# Designing a minibinder against a phage virion morphogenesis protein

One arginine stands out at this site: it sits on an exposed strand of the target, a charged side chain among largely greasy neighbors. The target is a phage virion morphogenesis protein from Bacteroidales, and the sequence shown may be only one of its domains. Structures and outcomes here are computed, not measured: each verdict on binding comes from how a model scores the predicted interface.

Target sequence: MIDGEQLKRNILDDMRVELFDEFDKNFDRKAFFTKKWKRRANPNAKGSLLMVTGTMRRSIKAEVRGNGVRFTSAVPYAAIHNEGGTGTKPVRQHTRTSRKGKQYTVKAHTRKFTMPKRQFVGDGKRTQEIIKGVIADNVADFNMQLSKFIRK

Starting binder, 84 residues: QFKFEKFDFSDFKTPESKKEAKIFKKAISALISNYFSPKFVDSDDDDEIWVDLDEFFEKLYILWVAFQNGDFKKLLELIKALKQ

Folding the sequences together gives this model.
């Protein structure tokens, strides 16, 4: 008996496993597949980067939900590392000393920062290949079972 | 809400030739080639990303039912619609 529910479950389960594995390997590659992550210029920041990426890697979860696969992270900074971009952070009012030794006030303001893109999950050529491969392999297995019921 | 129903192939009138089984394979290949729209949704609250296959499974089910009924004219029509 051929079970259409089993085909759907197999596609979704394989999708979850294969995509998770390949996205997780991007931390080993230090790249989104072949697209290498940008290197930090400050060598003193290397230890912090290793702790951040290790924490992000361990936080990634993949689950089948409905007719799809959901990837989440409990780490709040994962998205800006994955996408890169600019953000803002508040800078509180403070006092500085000029070159001539005079104190002056810097009013509260916002400051932009730039996060280099270190993509580990997302769409791309390899992502497309994995999705299509999972579907094609499961459909091929199904078609083989169907062929066993054809007398010709 | 709904899952694909089980199909009982013990009573199924199989295609008389591998040519008819090829029509189903061609229909699925057309679906795979023209399905590509994983929705990568970035939620401000969760930083979640989705691979959404809902449309793929819905279309797969329609092809499946047509094949099980032996409606190969319907399958060819569905192939044409998928290629639009």

The arginine is the target's Arg70. Its strand runs from about Arg65 to Thr72, and the binder lines up a strand of its own beside it, with backbone hydrogen bonds from Ile49 to the target's Phe71 and from Val51 to Val69. Around this lie target helices rich in leucine, isoleucine and phenylalanine, which the binder covers with its own helices. Glu48 of the binder forms a salt bridge with Arg70. In each trial, swaps are made on the best design so far, and they are kept only if the prediction improves.

## 1. Leucine 53 to threonine

Leu53 sits in the loop after the binder's second strand, where its backbone pairs with the backbone of the target's Asn67. The swap puts a smaller, more polar side chain there.

Against the target, the leucine 53 to threonine variant is predicted to perform worse than the best design so far, so leucine stays. Thr53 touches the target's Leu12 and Met15, and its side chain hydrogen-bonds to the backbone of Asn67, but the backbone-to-backbone pairing is gone. That loss is the likely reason.

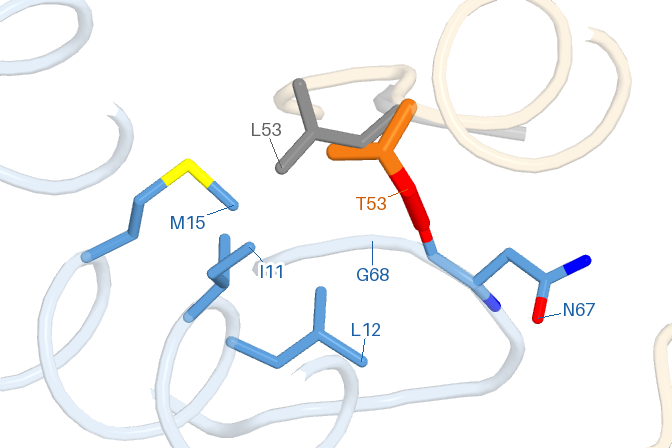
Close-up of leucine 53 to threonine, old side chain gray and new one orange, with the target's Leu12, Met15 and Asn67 among the residues in blue. Only one of the repeated predictions is pictured each time, with dashes for its possible hydrogen bonds; the text counts only contacts that most of the models share.

## 2. Aspartate 46 to isoleucine

Asp46 lies in the loop leading into the second strand and has no lasting contact with the target. The swap trades its negative charge for a greasy side chain.

Against the target, the aspartate 46 to isoleucine form is predicted to perform worse than the best design so far, and aspartate is retained. Ile46 finds no lasting contact either. Elsewhere, the binder's Phe36 gains the target's Ile131 and Val51 gains Met15, while Asp54 loses its packing against Asn67. These contacts don't explain the drop.

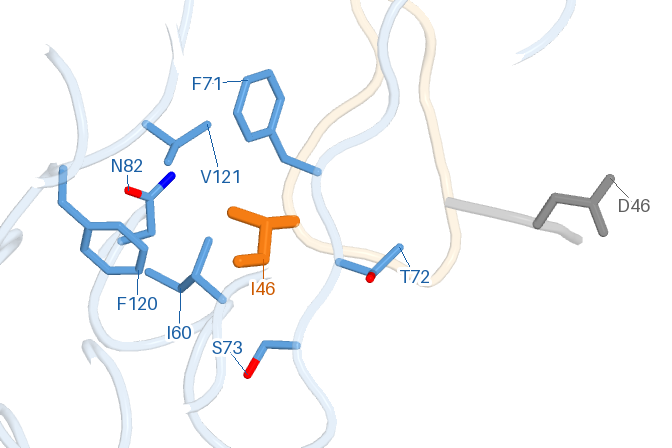
Close-up of aspartate 46 to isoleucine, the old binder laid onto the new pose, with the target's Phe71, Thr72 and Val121 among the residues drawn.

## 3. Phenylalanine 9 to arginine

Phe9 is on the binder's first helix, near the target's C-terminal end, and makes no steady contact. The swap replaces its ring with a long, charged side chain.

All told, the phenylalanine 9 to arginine variant is predicted to bind the target more strongly, and Arg9 is carried forward. Its side chain hydrogen-bonds to the backbone of the target's Phe149 and lies against Phe149 and Lys152. Nearby, the binder's Lys6 gains a salt bridge with the target's Asp3. A likely reason is that arginine can form a polar contact here that phenylalanine cannot.

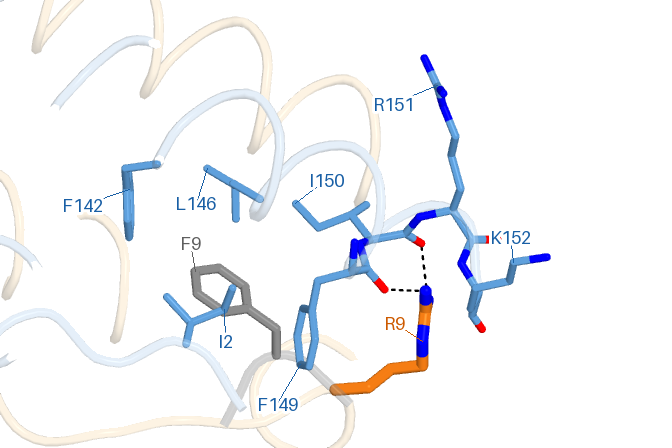
Close-up of phenylalanine 9 to arginine, with the target's Phe149, Ile150 and Lys152 among the residues drawn.

## 4. Lysine 25 to arginine, phenylalanine 36 to tryptophan, leucine 53 to tryptophan

Lys25, on the second helix, rests on the target's Asn143 and hydrogen-bonds to Ser147. Phe36, in a loop, covers Lys132. Leu53 holds its backbone pairing with Asn67.

For this triple variant, the binding affinity is predicted to decline sharply, and none of the swaps is kept. The model doesn't settle on a trustworthy bound arrangement, so there are no new contacts to interpret. Two bulky tryptophans may be hard to accommodate, but the trial can't say which swap does the harm.

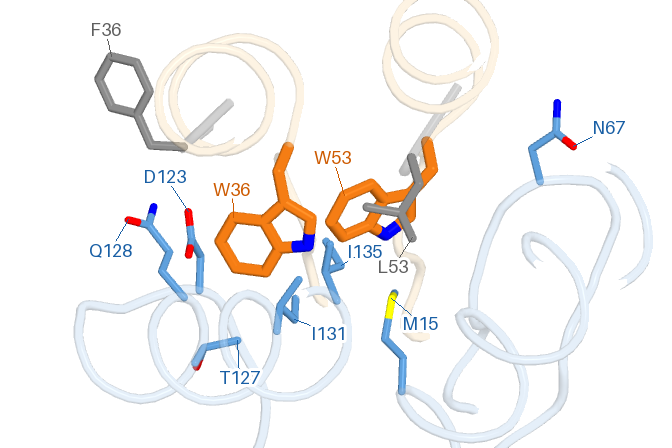
Close-up of leucine 53 and phenylalanine 36, each to tryptophan, with the target's Met15, Asn67, Gln128 and Ile131 among the residues drawn.

## 5. Phenylalanine 7 to tryptophan, phenylalanine 40 to asparagine, phenylalanine 67 to tyrosine

Phe7 pairs its backbone with the target's Ile2 and also covers that side chain. Phe40, on the first strand, lies against Gly122, Asp123, Thr127 and Ile131. Phe67, on the third helix, meets Leu146.

The binder is changed by all three swaps together, and what follows for binding is a predicted impairment; the three phenylalanines stay. The whole pose shifts. Trp7 now reaches the target's Gly4, Glu5 and Lys8, while Asn40 and Tyr67 hold nothing steadily. Losing greasy contact at positions 40 and 67 probably contributes, though the swaps aren't separated.

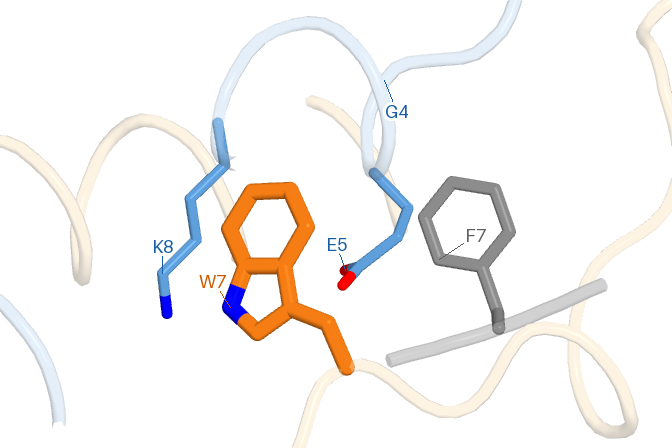
Close-up of phenylalanine 7 to tryptophan, the old binder laid onto the new pose, with the target's Gly4, Glu5 and Lys8 drawn.

## 6. Phenylalanine 24 to alanine, aspartate 52 to tyrosine, aspartate 54 to glutamate

Phe24, on the second helix, sits against the target's Phe142. Asp52 only grazes Asn67, whereas Asp54 hydrogen-bonds to Asn67 and rests on it.

Once these swaps are introduced, the binder is predicted to become a weaker binder, and the best design so far is unchanged. Ala24 no longer reaches the target. Tyr52 only brushes Asn67 and Gly68, while Glu54 keeps both of its predecessor's contacts. Alanine is probably too small to replace the ring at 24, but the trial doesn't isolate that effect.

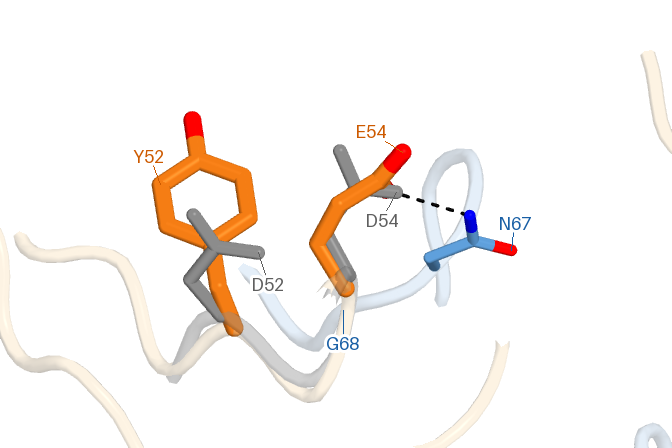
Close-up of aspartate 54 to glutamate and aspartate 52 to tyrosine, with the target's Asn67 and Gly68 drawn.

## 7. Phenylalanine 2 to methionine, lysine 18 to alanine, aspartate 52 to leucine

All three residues touch the target only lightly: Phe2 near Glu5, Lys18 near Ile150 and Asp52 near Asn67.

Against the target, this triple variant is predicted to perform far worse than the best design so far, and all three swaps are dropped. Met2 and Leu52 hold no steady contact, and Ala18 still just skims Ile150. The pose moves, and with it Arg9 loses its hydrogen bond to the backbone of Phe149, and Pro38 loses Gln128 and Ile131. Those indirect losses may matter more than the direct ones, which are too small to explain such a large drop.

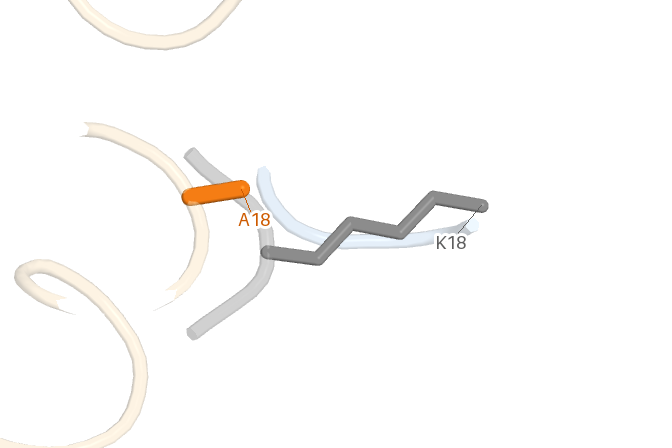
Close-up of lysine 18 to alanine, the old binder laid onto the new pose, with no target residue near enough to be drawn.

## 8. Phenylalanine 24 to glutamine, tyrosine 35 to lysine, phenylalanine 36 to leucine

Phe24 again starts against the target's Phe142. Tyr35 covers Ile135, and its neighbor Phe36 covers Lys132.

Against the target, the form with these three swaps is predicted to perform worse than the best design so far, which stands. Gln24 merely grazes Ile150, and Lys35 holds nothing. Leu36 does gain contacts, touching Ile131 and Ile135 while its backbone hydrogen-bonds to Gln128. The likely reason is that polar side chains at 24 and 35 give up greasy contact, although the swaps were tested only together.

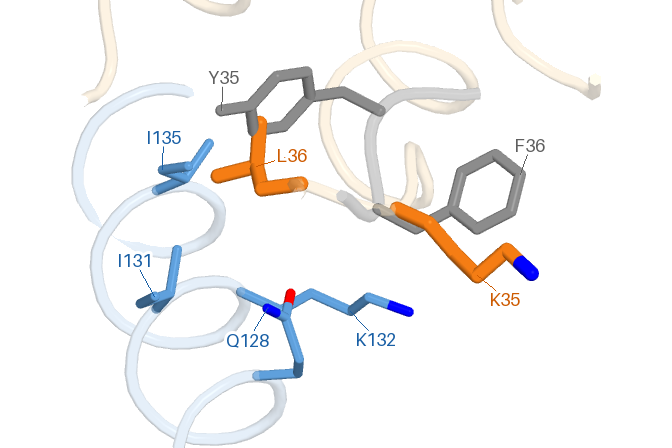
Close-up of phenylalanine 36 to leucine and tyrosine 35 to lysine, with the target's Gln128, Ile131, Lys132 and Ile135 drawn.

## 9. Tryptophan 64 to phenylalanine

Trp64, on the third helix, covers the target's Ile2, Asp3, Gly4 and Phe142. The swap keeps an aromatic ring but makes it smaller.

All told, the tryptophan 64 to phenylalanine variant is predicted to bind the target about as strongly as before, and tryptophan remains. Phe64 still meets Gly4 and Phe142, and adds Leu7. The salt bridge from Lys6 and the hydrogen bond from Arg9 disappear, while Ser29 gains a hydrogen bond to Asn143. Either aromatic ring seems able to cover this greasy spot.

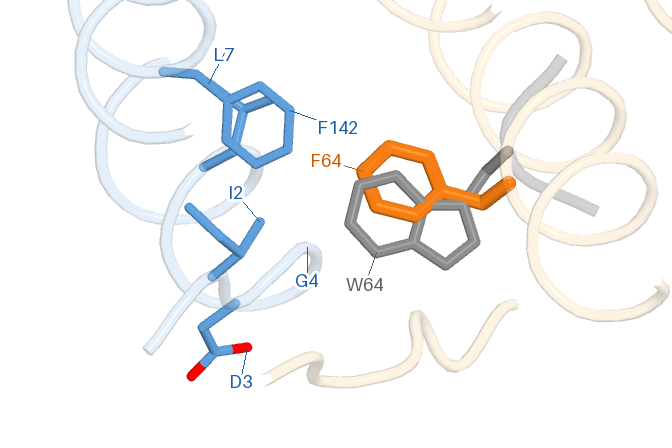
Close-up of tryptophan 64 to phenylalanine, with the target's Ile2, Gly4, Leu7 and Phe142 among the residues drawn.

## 10. Phenylalanine 36 to isoleucine, aspartate 46 to glutamate

Phe36 lies over the target's Lys132, and Asp46 has no steady partner. One swap removes a ring; the other lengthens an acidic side chain and keeps its charge.

For this double variant, the binding affinity is predicted to hold roughly steady, and neither swap is carried forward. Ile36 makes no lasting contact, and Glu46 only skims Ala79. Neither position seems to bear much direct load, which would fit the small effect.

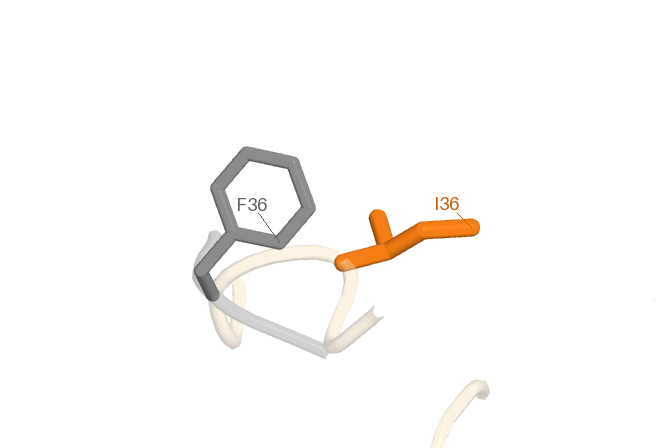
Close-up of phenylalanine 36 to isoleucine, the old binder laid onto the new pose, with no target residue near enough to be drawn.

## 11. Valine 51 to arginine

Val51 is in the middle of the binder's second strand. Its backbone pairs with the target's Val69, and its side chain meets Leu19.

The binder is changed by valine 51 to arginine alone, and what follows for binding is a large predicted impairment, so valine stays. Arg51 keeps the backbone pairing, forms a salt bridge with the target's Asp123 and touches Ile131. Even so, Arg9 loses its hydrogen bond, and Pro38 its contacts with Gln128 and Ile131. Placing a charge in largely greasy surroundings probably costs more than the salt bridge returns.

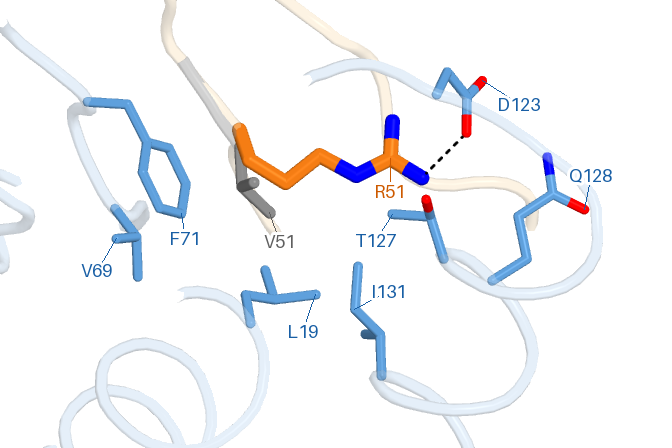
Close-up of valine 51 to arginine, with the target's Leu19, Val69, Asp123 and Ile131 among the residues drawn.

## 12. Arginine 9 to methionine, phenylalanine 40 to valine, phenylalanine 56 to lysine

Arg9 hydrogen-bonds to the backbone of Phe149 and lies against Phe149 and Lys152. Phe40 covers Gly122, Asp123, Thr127 and Ile131. Phe56, on the third helix, meets Ile135.

Once the three swaps are introduced, the binder is predicted to become a much weaker binder, and all are dropped. The model gives no dependable placement, so the new contacts can't be read. A charged lysine facing the greasy Ile135 is one plausible problem, but the trial can't assign blame.

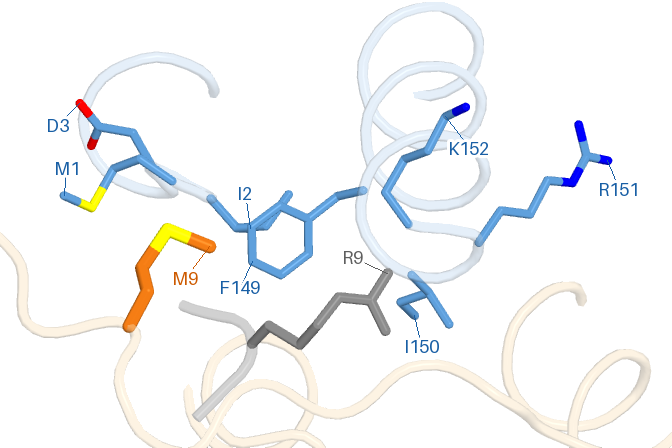
Close-up of arginine 9 to methionine, the variant laid onto the earlier design's pose, with the target's Asp3, Phe149 and Lys152 among the residues drawn.

## 13. Isoleucine 32 to valine, tryptophan 50 to methionine

Ile32, on the second helix, touches the target's Ile135 and Val139. Trp50, on the second strand, lies across Arg65, Gly68 and Arg70.

Against the target, this double variant is predicted to perform better than the best design so far, and both swaps carry forward. Val32 keeps its contacts and adds Ala136; Met50 keeps its own and adds Val69. Val51 and Leu53 both gain Met15. The slimmer side chains may allow a closer fit, though their shares can't be separated.

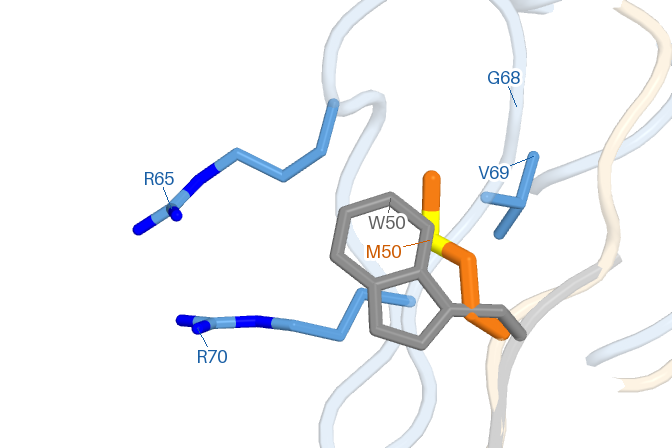
Close-up of tryptophan 50 to methionine, with the target's Arg65, Gly68, Val69 and Arg70 drawn.

## 14. Phenylalanine 12 to tyrosine, glutamate 48 to lysine, valine 51 to tyrosine

Phe12, on the first helix, meets the target's Leu146, Phe149 and Ile150. Glu48 holds its salt bridge with Arg70. Val51 touches Met15 and Phe71 beside its backbone pairing with Val69.

Against the target, the form with these swaps is predicted to perform worse than the best design so far, and none is kept. Tyr12 loses Leu146. Tyr51 keeps the pairing, spreads over a wide patch from Met15 to Ile131, and hydrogen-bonds through its side chain to the backbone of Gly122 and Asp123. Lys48, however, now sits near Arg70 with the same charge, and that repulsion is a likely contributor.

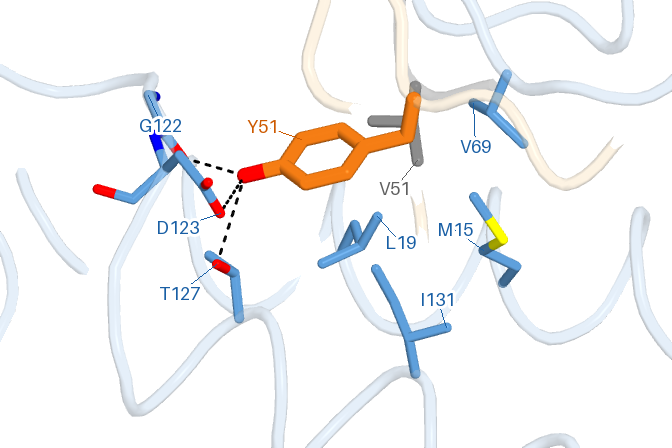
Close-up of valine 51 to tyrosine, with the target's Leu19, Val69, Asp123 and Ile131 among the residues drawn.

## 15. Lysine 25 to methionine, tyrosine 35 to phenylalanine, proline 38 to alanine

Lys25 touches the target's Asn143 and Leu146 and hydrogen-bonds to Ser147. Tyr35 covers Ile135, and Pro38 rests on Gln128 and Ile131.

All told, this triple variant is predicted to bind the target more strongly, and all three swaps carry forward. Met25 lies against Asn143, Leu146 and Ser147. Phe35 reaches Ile131, Lys132 and Ile135, and Ala38 keeps Ile131. The backbones of residues 25, 35 and 38 now hydrogen-bond to Asn143, Lys132 and Gln128 respectively. Less polar side chains at 25 and 35 probably suit the greasy helix surface better, though the trial tests the set as a whole.

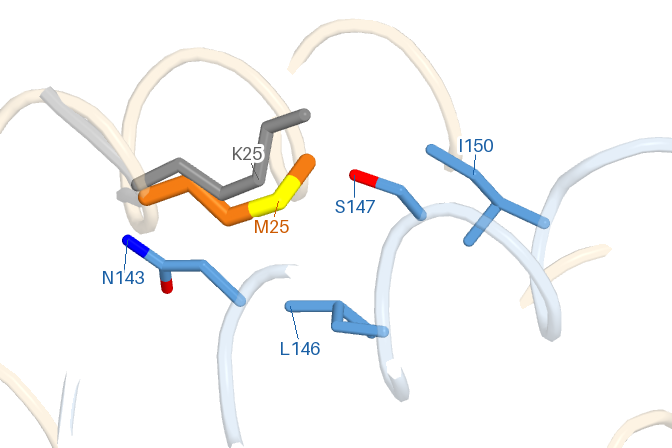
Close-up of lysine 25 to methionine, with the target's Asn143, Leu146, Ser147 and Ile150 drawn.

## 16. Phenylalanine 4 to tyrosine, glutamate 48 to serine, valine 51 to phenylalanine

Phe4 lies against the target's Gly4, Glu5 and Lys8, and its backbone hydrogen-bonds to Glu5. Glu48 forms the salt bridge with Arg70 and also touches Thr72. Val51 meets Met15 and Phe71 and pairs with Val69.

For this triple variant, the binding affinity is predicted to improve, and all three swaps are carried forward. Tyr4 keeps Gly4 and Glu5. Ser48 still touches Arg70 but gives up the salt bridge. Phe51 retains the backbone pairing and now covers Leu19, Phe23, Phe71, Gly122, Asp123, Thr127 and Ile131. Its large greasy ring probably helps by filling this patch, though the trial doesn't isolate it.

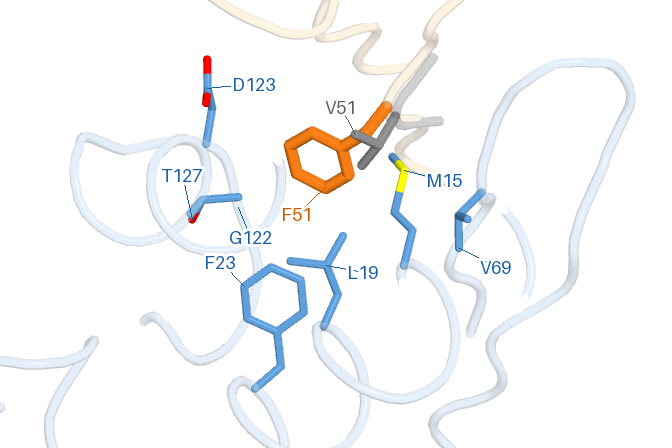
Close-up of valine 51 to phenylalanine, with the target's Leu19, Phe23, Val69 and Asp123 among the residues drawn.

## The final design

The design from trial 16 is the overall best, and it is predicted to bind far better than the starting binder. It combines the swaps kept from trials 3, 13, 15 and 16.

Final binder: QFKYEKFDRSDFKTPESKKEAKIFMKAISALVSNFFSAKFVDSDDDDSIMFDLDEFFEKLYILWVAFQNGDFKKLLELIKALKQ

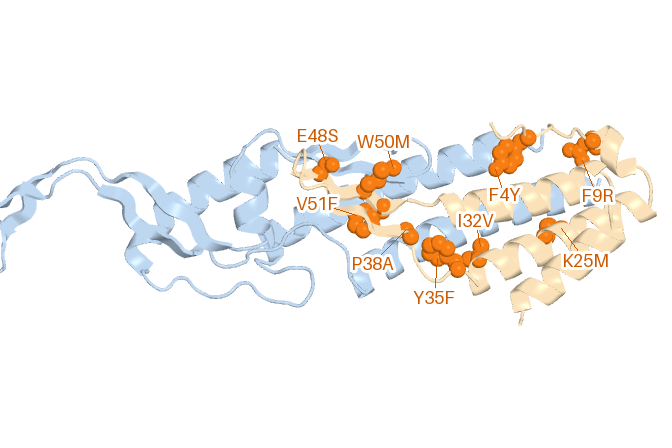
The whole final complex, target pale blue and binder pale orange, with the side chains that differ from the start shown as orange spheres.

## What this target wants from a binder

The predictions favor a binder strand paired with the target's strand through residues 49, 51 and 53, and greasy helices covering the rest. Position 51 is central. Arginine alone does great harm there, while phenylalanine belongs to a winning set. Tyrosine made similar contacts in a losing set, so its own effect remains open.

Position 53 favors leucine: threonine alone is worse, and tryptophan appears only in a failed combination. Around Arg70, lysine at 48 looks risky, while glutamate and serine both occur in successful designs. Position 46 favors an acid over isoleucine, and in the final model Asp46 forms a salt bridge with Arg70.

On the helical face, the predictions favor methionine at 25, valine at 32 and phenylalanine at 35, each supported only as part of a set. Phenylalanine at 12, 24, 40 and 56 is worth keeping, since every replacement tried came in a losing combination. Position 64 accepts tryptophan or phenylalanine. Near the target's C-terminal end, arginine at 9 has the clearest support, having been tested alone.

What to avoid is a charge buried among greasy neighbors, a positive charge facing Arg70, and small or polar replacements for rings that cover the helices. More contacts alone don't guarantee a better prediction, as trial 14 shows.